The target, a methyltransferase type 11 domain-containing protein: MGNSDRENRKLWDAWSDDHQALWNAATAEGGLPPVYSPLPDPASMADWQADRLPAREDTAFVELGCGGGQGTVGVARDGVERAVGVDFSIEQLRHAVRLRDLYGVDARFVTGDVTDVPLADDAFDVAYSGFVYFMVEDLDAALGEAHRLLRDGGVLTFDVPHPFHELFDPETLALERSYHVTGPRRDKHDDVLHDDIVVFDRTVGDLHAALVDAGFTVKEVYEVPQSDDPDDYDEDPGGSSSPELRAKVPRTLGFWAVAD

The starting nanobody: EVQLVESGGGLVQPGGSLTLSCAASGFTVSKAGMAWYRQAPGKKRELVAGITIRGKTLYMDSVKGRFTISRDNAKNSVYLQMNSLRAEDTAVYYCAALFTFYIFRLIYWGQGTLVTVSS

Computed backbone of the complex, before any changes:
């Protein structure tokens, strides 16, 4: 684990209770905290997804960087054969175990680094990583582990902040940074934390090349949201984005790829 | 260390007014989204009013025109002016500071102050 990865783990351990508090507050009327499923809806999935993905009850699924478990628990609720979440933050996994127990589903959580996952080769049909890889220093190692975990013909999907979105001032829409400048960047947070979180700026081309070099065939690239009407978007109270910016550039970049 | 200390809660008659205050320390209120939430017994904690770091305000529908959120950067404080109070406004009111990192949000809560609207 690189020095930046150790710093990011320390920050996520420290932030975990405060990060999860919003989700936990949603249960005040006896409802369950929200979960989501990163698997495509069978009624609307692309033809290639329908051809490659097993039926839900036959699917072995791994989430790489599962945080508080909202994705892993979500797919377990959907009835997959096996759902496993991996995260390096023990404090996030404490929340994940709590969420699993509230839902009463069969999900497993493992402490691990996405660059060195303590799980067997060829064990999974689907691997997912949501807003994780942009904080991982050694992307090649992380994608190598995703490939190793997937059976032949298995599917990886992941998303990251869109590199275009991060170039602009969200208020003025001025282009403030160069797309060509890649590598580590300390994202100045505020006076609340003494250390900045470290992110690794990468181009769309960098991400595609890393996937190909790791042995994946890219099937889809997606860029969301896509409405050009600012009225379709909510304000960001913390100011890291704006409706006006999201009406002009996507905020999220995602990939669907096959291990072959 | 982030701290939020609410004050100004109490018992008030229907149609009355009350001002809630939130004193912040450990951060600058102009560098965070600031909000008031409330929670009545057996109900979800709900957003009442918010002010973004850009100064844009938002209100839940049932309080629009009656409640006003404001921020005083010099005192590092946030206020909720509550007018024309109704019985359904009875709740514990919480000050919150919201920080964002990409799609992730961190929320810090105060201890809460009780507002009771009763005849």
């Amino acid at each position: 684990m690189g020095n930046s990865d150790r710093e990011n783990r320390k920050l996520w351990d420290a932030w975990s209770d405060d990060h999860q508090a919003l989700w936990n507050a949603a249960t005040a009327e006896g409802g369950l905290p929200p979960v989501y499923s990163p698997l495509p809806d069978p009624a609307s999935m692309a033809d290639w997804q329908a051809d490659r993905l097993p039926a839900r009850e036959d699917t072995a699924f791994v989430e790489l960087g599962c945080g508080g478990g909202q994705g892993t628990v979500g797919v377990a609720r959907d009835g997959v054969e096996r759902a496993v979440g991996v995260d390096f933050s023990i404090e996030q996994l404490r929340h994940a175990v709590r969420l699993r127990d509230l839902y009463g589903v069969d999900a497993r959580f493992v402490t691990g680094d996405v660059t060195d996952v303590p799980l067997a080769d060829d064990a999974f049909d689907v691997a997912y990583s949501g807003f994780v890889y942009f904080m991982v220093e050694d992307l090649d190692a992380a994608l190598g582990e995703a490939h190793r975990l997937l059976r032949d013909g298995g599917v990886l999907t992941f998303d990251v902040p869109h590199p275009f979105h991060e170039l602009f001032d969200p208020e003025t829409l001025a282009l403030e940074r160069s797309y060509h400048v890649t590598g580590p960047r300390r994202d100045k947070h505020d006076d609340v934390l003494h250390d900045d979180i470290v992110v690794f700026d990468r181009t769309v081309g960098d991400l595609h090349a890393a996937l190909v070099d790791a042995g994946f065939t890219v099937k889809e690239v997606y860029e969301v949201p896509q409405s050009d009407d600012p009225d379709d978007y909510d304000e960001d109270p913390g100011g890291s984005s704006s409706p006006e910016l999201r009406a002009k550039v996507p905020r999220t970049l995602g990939f669907w790829a096959v291990a072959d | 260390e982030v701290q939020l200390v609410e004050s100004g809660g109490g018992l008030v008659q229907p149609g009355g007014s009350l001002t809630l205050s939130c004193a912040a320390s450990g951060f600058t209120v102009s560098k965070a989204g600031m909000a008031w939430y409330r929670q009545a017994p057996g109900k979800k904690r709900e957003l009442v009013a918010g002010i973004t770091i850009r100064g844009k305000t938002l209100y839940m529908d049932s309080v629009k025109g009656r409640f006003t959120i404001s921020r005083d950067n010099a005192k590092n404080s946030v206020y909720l002016q509550m007018n024309s109070l109704r019985a359904e406004d009875t709740a514990v009111y919480y000050c919150a500071a919201l920080f964002t990192f990409y799609i992730f949000r961190l929320i810090y809560w105060g201890q809460g102050t009780l507002v009771t609207v009763s005849s």

The site combined helices and loops. The nanobody's CDR3 lay against the target's aromatic W12, W15, H19, F131 and F134. CDR2 met the target loop around P237, and CDR1 sat beside target D191 and V192. Numbering runs sequentially along each chain, without an antibody scheme.

All structures and binding effects here were computed, not measured, and may be mistaken.

## Round 1: I53T, F99V, I103G

The nanobody's I53 shared a backbone hydrogen bond with target P237 and touched G238 and G239. F99 rested on target V192, and I103 on target F131. With all three mutations applied, predicted binding was enhanced, and this design became the incumbent, the best so far.

T53 kept the backbone bond, V99 added target L193, and G103 gave up F131. Nanobody T100 and Y102 gained hydrogen bonds to target D236 and D187, respectively, though Y102 lost one to R251. Glycine may have let CDR3 resettle, but its effect was not isolated.

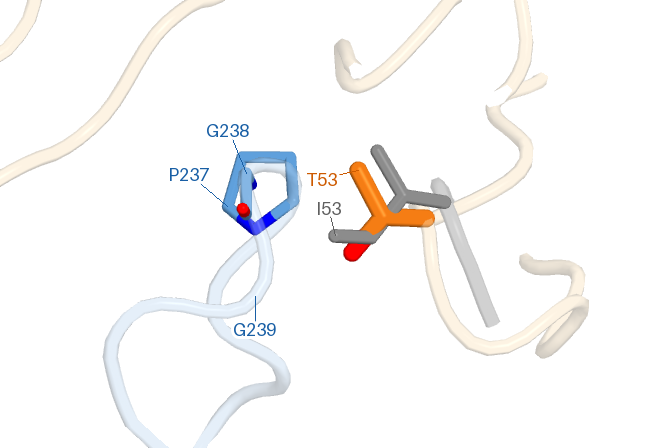
I53T beside target P237, G238 and G239, with the old side chain gray, the new one orange and target residues blue. Dashes in these pictures mark polar contacts in a single prediction; the discussion ignores those that don't recur across predictions.

## Round 2: A32V, F101E

A32 only grazed target V192 and P237, while F101 nestled against target W12, W15, H189 and L193. Relative to the incumbent, the pair made the modelled interaction far weaker.

No reliable binding pose emerged. Burying a carboxylate among largely nonpolar side chains was probably costly, although A32V may have contributed.

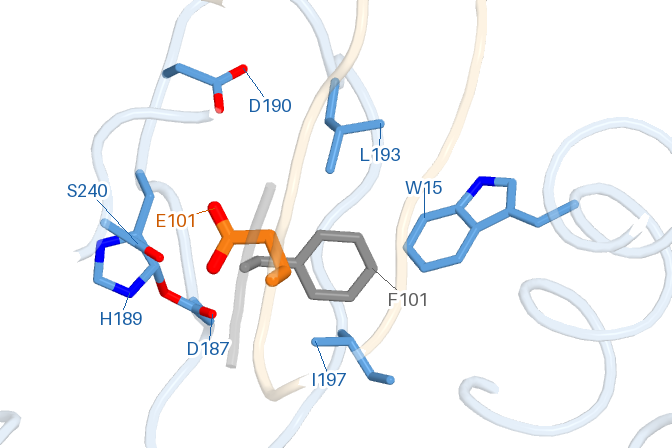
F101E near target W15, H189 and L193.

## Round 3: T52I, T53Q

T52 leaned on target P237, and T53 bonded to that proline's backbone while touching G238. Predicted binding with these mutations held about level, so the incumbent stayed.

I52 added contact with target E235, Q53 preserved threonine's contacts, and nanobody R54 slipped off target E171. A bond between backbones can survive a side-chain swap, which may explain the tolerance.

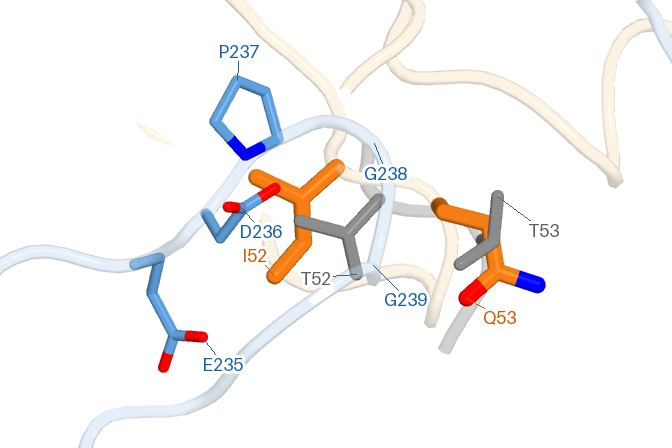
T52I and T53Q along the target loop from E235 to G239.

## Round 4: F27Y, G33A

In CDR1, F27 lay against target D191 and V192, and G33 made a backbone hydrogen bond with target P237. Evaluating the pair suggested much poorer binding.

Y27 only brushed those partners, and A33 touched P237 without the bond. The close backbone approach may require glycine, or tyrosine's hydroxyl may have fitted badly.

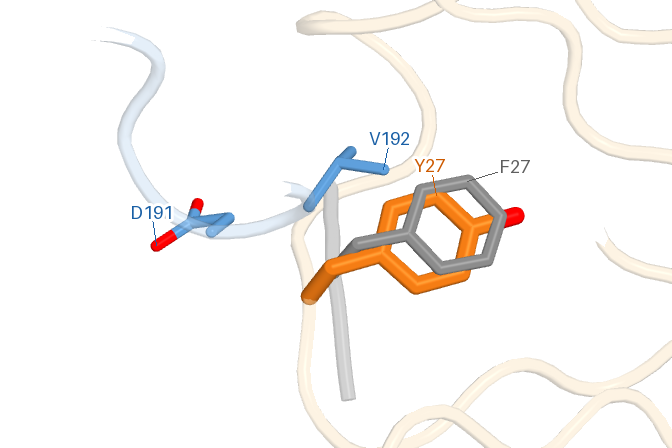
F27Y next to target D191 and V192.

## Round 5: F101M, F104Q

Both phenylalanines touched target W12, with F101 also against W15, H189 and L193, and F104 against H19, F131 and F134. With both mutations present, the nanobody's hold was expected to loosen sharply.

The nanobody could not be placed with confidence. Losing both rings likely removed the broad, flat surfaces that suited the target's aromatic patch.

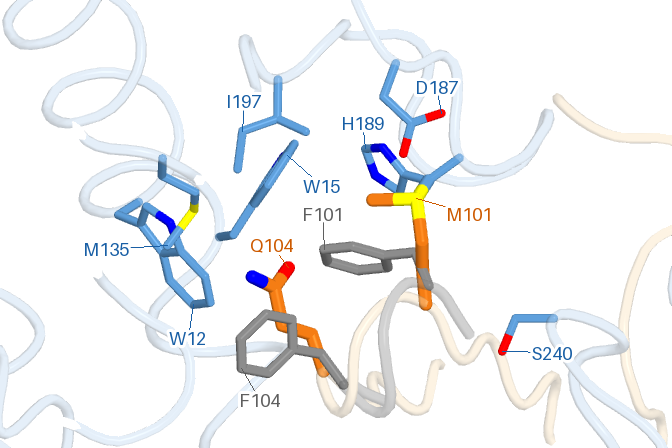
F101M and F104Q among target W12, W15, M135 and H189.

## Round 6: R105T, I107V

R105 skimmed target D18, H19 and L22. I107 bonded to the backbone of target D18 and touched A21 and L22. With these mutations applied, computed binding was enhanced, and both were carried forward.

T105 made little contact, and V107 retained the bond and L22 but lost A21. Nanobody framework residue R45 reached target A25. Shedding a long, underused arginine may have helped the nanobody settle against this helix.

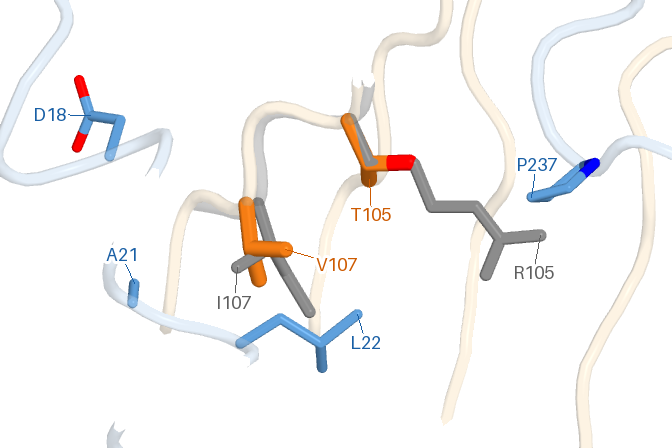
R105T and I107V with target D18, A21 and L22.

## Round 7: T53N, R54P, L106T

T53 held its backbone bond to target P237, R54 formed salt bridges with target E235 and E244, and L106 fitted against target W15, D18, H19 and L193. Compared with the incumbent, the trio made the predicted interaction much weaker.

N53 had no lasting contact, P54 touched target E171 without either salt bridge, and T106 scarcely reached W15 and D18. Lost charge pairing and lost nonpolar packing could both have mattered.

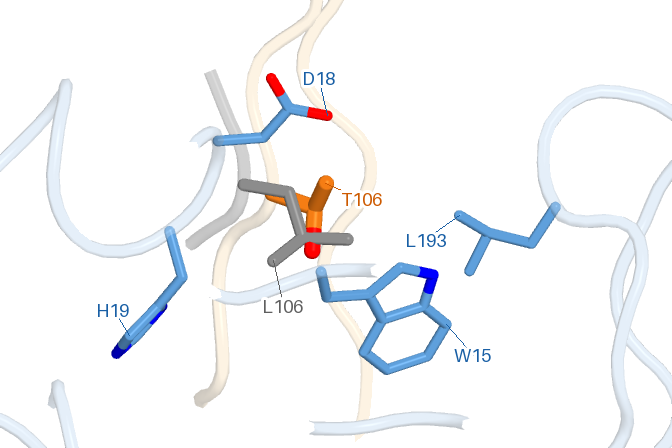
L106T facing target W15, D18, H19 and L193.

## Round 8: L98D, F104R, T105P

L98 touched target P237, F104 sat among target W12, H19, F131, F134 and M135, and T105 grazed target D18 and H19. Modelled binding with these mutations worsened greatly.

There was no dependable pose to inspect. Two charges had replaced nonpolar contacts, and proline restricted the loop's backbone, so any of the three could have been responsible.

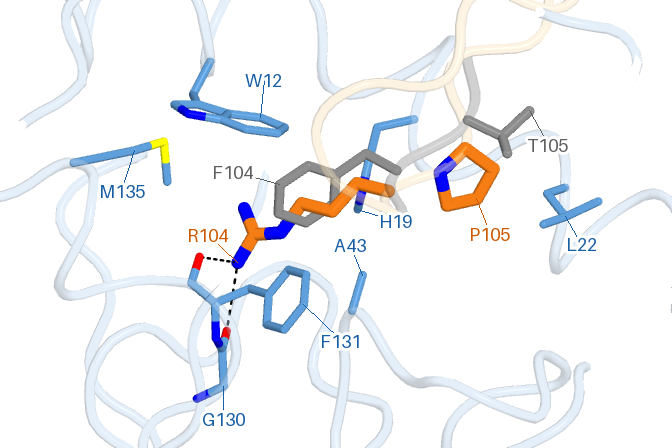
F104R and T105P near target W12, H19, F131 and M135.

## Round 9: G33L, K56G, V99I

G33 bonded to target P237, K56 lay along target E235, and V99 touched target V192 and L193. Assessment of this combination pointed to far poorer binding.

No convincing complex formed in the model. As with alanine in round 4, a side chain at position 33 may have crowded the target loop, though neither mutation was tested alone.

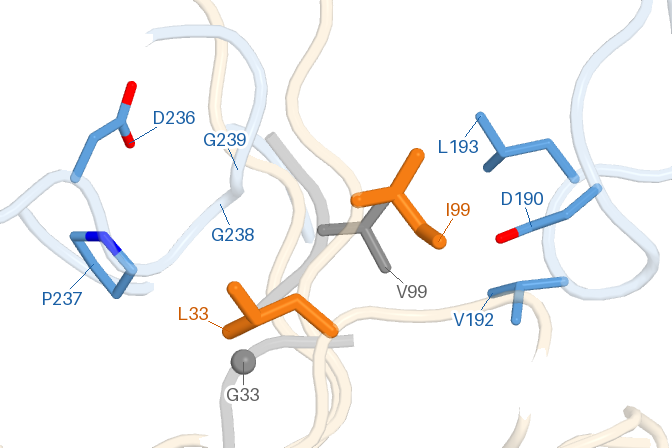
G33L and V99I with target V192, L193 and P237.

## Round 10: G33I, T53N, Y102I

G33 and T53 both bonded to the backbone of target P237. Y102 touched target F134, P161, E166 and V199 and hydrogen-bonded to R185 and D187. Once these mutations were present, the nanobody's grip was predicted to slacken severely.

Its placement became uncertain. Isoleucine could not supply tyrosine's ring or hydroxyl, and the other mutations plausibly disturbed both bonds to P237.

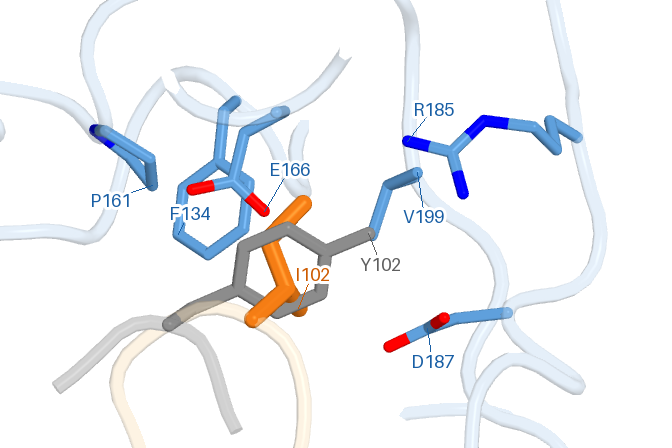
Y102I amid target F134, P161, E166, R185, D187 and V199.

## Round 11: F27Y, L106M, V107M

F27 touched target V192, L106 met target W15, D18, H19 and L193, and V107 engaged target D18 and L22. With the three mutations applied, binding was predicted to be greatly reduced.

Local changes were modest: Y27 kept V192, M106 lost L193, and M107 added target A21. Elsewhere, nanobody L98 and T100 left target P237, and F101 left target W12. CDR3 may have shifted, but the contacts did not clearly explain so large a drop.

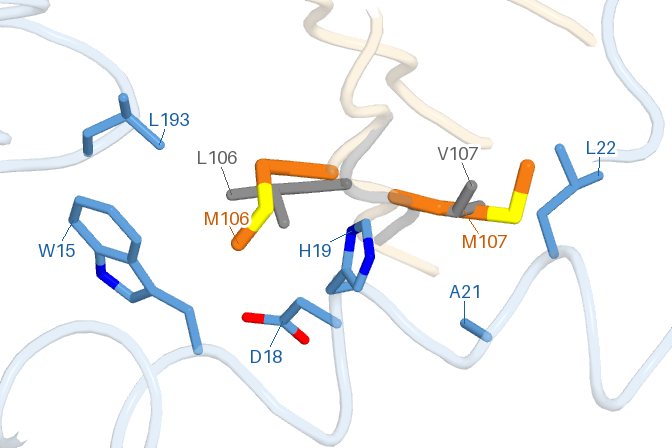
L106M and V107M against target W15, D18, H19, A21 and L22.

## Round 12: T53Y, F104Y, T105N

T53 bonded to target P237, F104 occupied the aromatic patch beside target M135, and T105 brushed target D18 and H19. Relative to the incumbent, these mutations left the computed interaction far weaker.

Y53 lost the bond and touched target G239, while N105 stayed peripheral. Y104 gained a hydrogen bond to the backbone of target F131 but lost M135. That new bond apparently could not offset the losses.

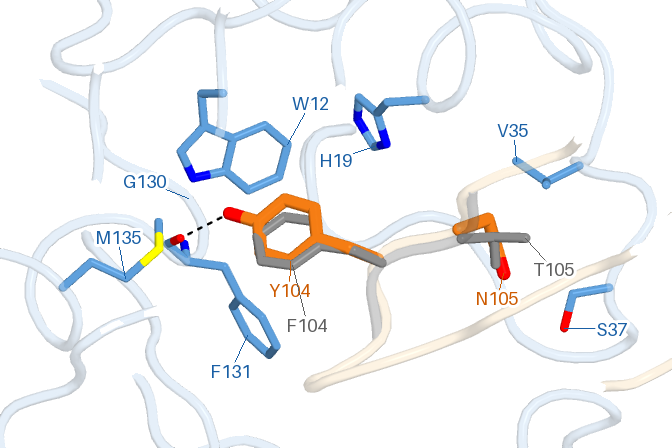
F104Y and T105N beside target W12, H19, F131 and M135.

## Round 13: K56Y, Y102F, L106T

K56 touched target E235, Y102 hydrogen-bonded to target R185 and D187, and L106 rested against the target helix at W15, D18 and H19. Predicted binding with this set deteriorated steeply.

No trustworthy pose resulted. Removing Y102's hydroxyl probably cost polar contacts, but L106T had also appeared in round 7's decline, and K56Y could not be excluded.

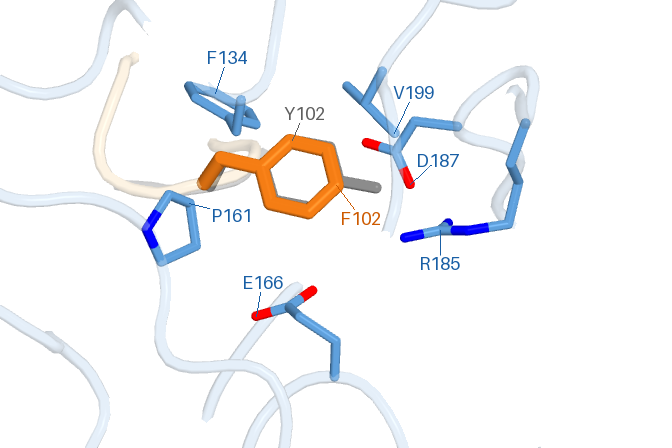
Y102F near target F134, R185 and D187.

## Round 14: L58K, V99F, V107L

L58 had no persistent target contact. V99 touched target V192 and L193, while V107 bonded to target D18 and touched L22. Evaluating these mutations suggested better binding, and the design became the incumbent.

K58 still lacked a steady partner, and the restored F99 touched only V192. L107 kept valine's contacts and added target A21, while nanobody Y108 gained a hydrogen bond to target D18. A better fit along the helix may have helped, though M107 had also reached A21, so that contact alone was no guarantee.

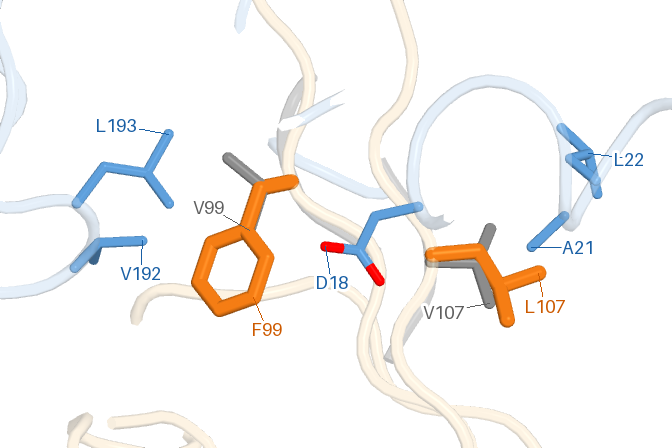
V99F and V107L with target D18, A21, L22, V192 and L193.

## The resulting design

Round 14 gave the best design overall: EVQLVESGGGLVQPGGSLTLSCAASGFTVSKAGMAWYRQAPGKKRELVAGITTRGKTKYMDSVKGRFTISRDNAKNSVYLQMNSLRAEDTAVYYCAALFTFYGFTLLYWGQGTLVTVSS

It carried I53T, L58K, I103G, R105T and I107L, and was predicted to bind far better than the start, with a confidently modelled interface.

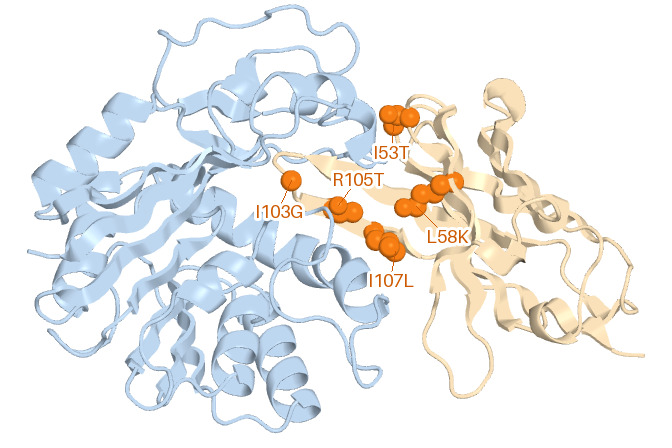
The whole final complex, with the target pale blue, the nanobody pale orange and side chains that differ from the start as orange spheres.

## What this target wanted

Because mutations came in groups, preferences at single positions remained inferences. The predictions favored an aromatic CDR3 core: F101 and F104 against the target patch around W12, and Y102 bonding to target R185 and D187. Along the target's W15 to L22 stretch, they favored leucine at nanobody position 106 and a branched nonpolar residue at 107. Small residues suited 103 and 105, while 99 accepted valine or phenylalanine.

At target P237, the favored designs kept backbone bonds from nanobody G33 and position 53, where isoleucine, threonine and glutamine all preserved the bond. Nanobody R54 supplied a positive charge for target E235 and E244.

The predictions argued against any side chain at nanobody position 33, tyrosine at 27, asparagine or tyrosine at 53, charges at 98, 101 or 104, and replacing L106 or the core aromatics, even with close relatives.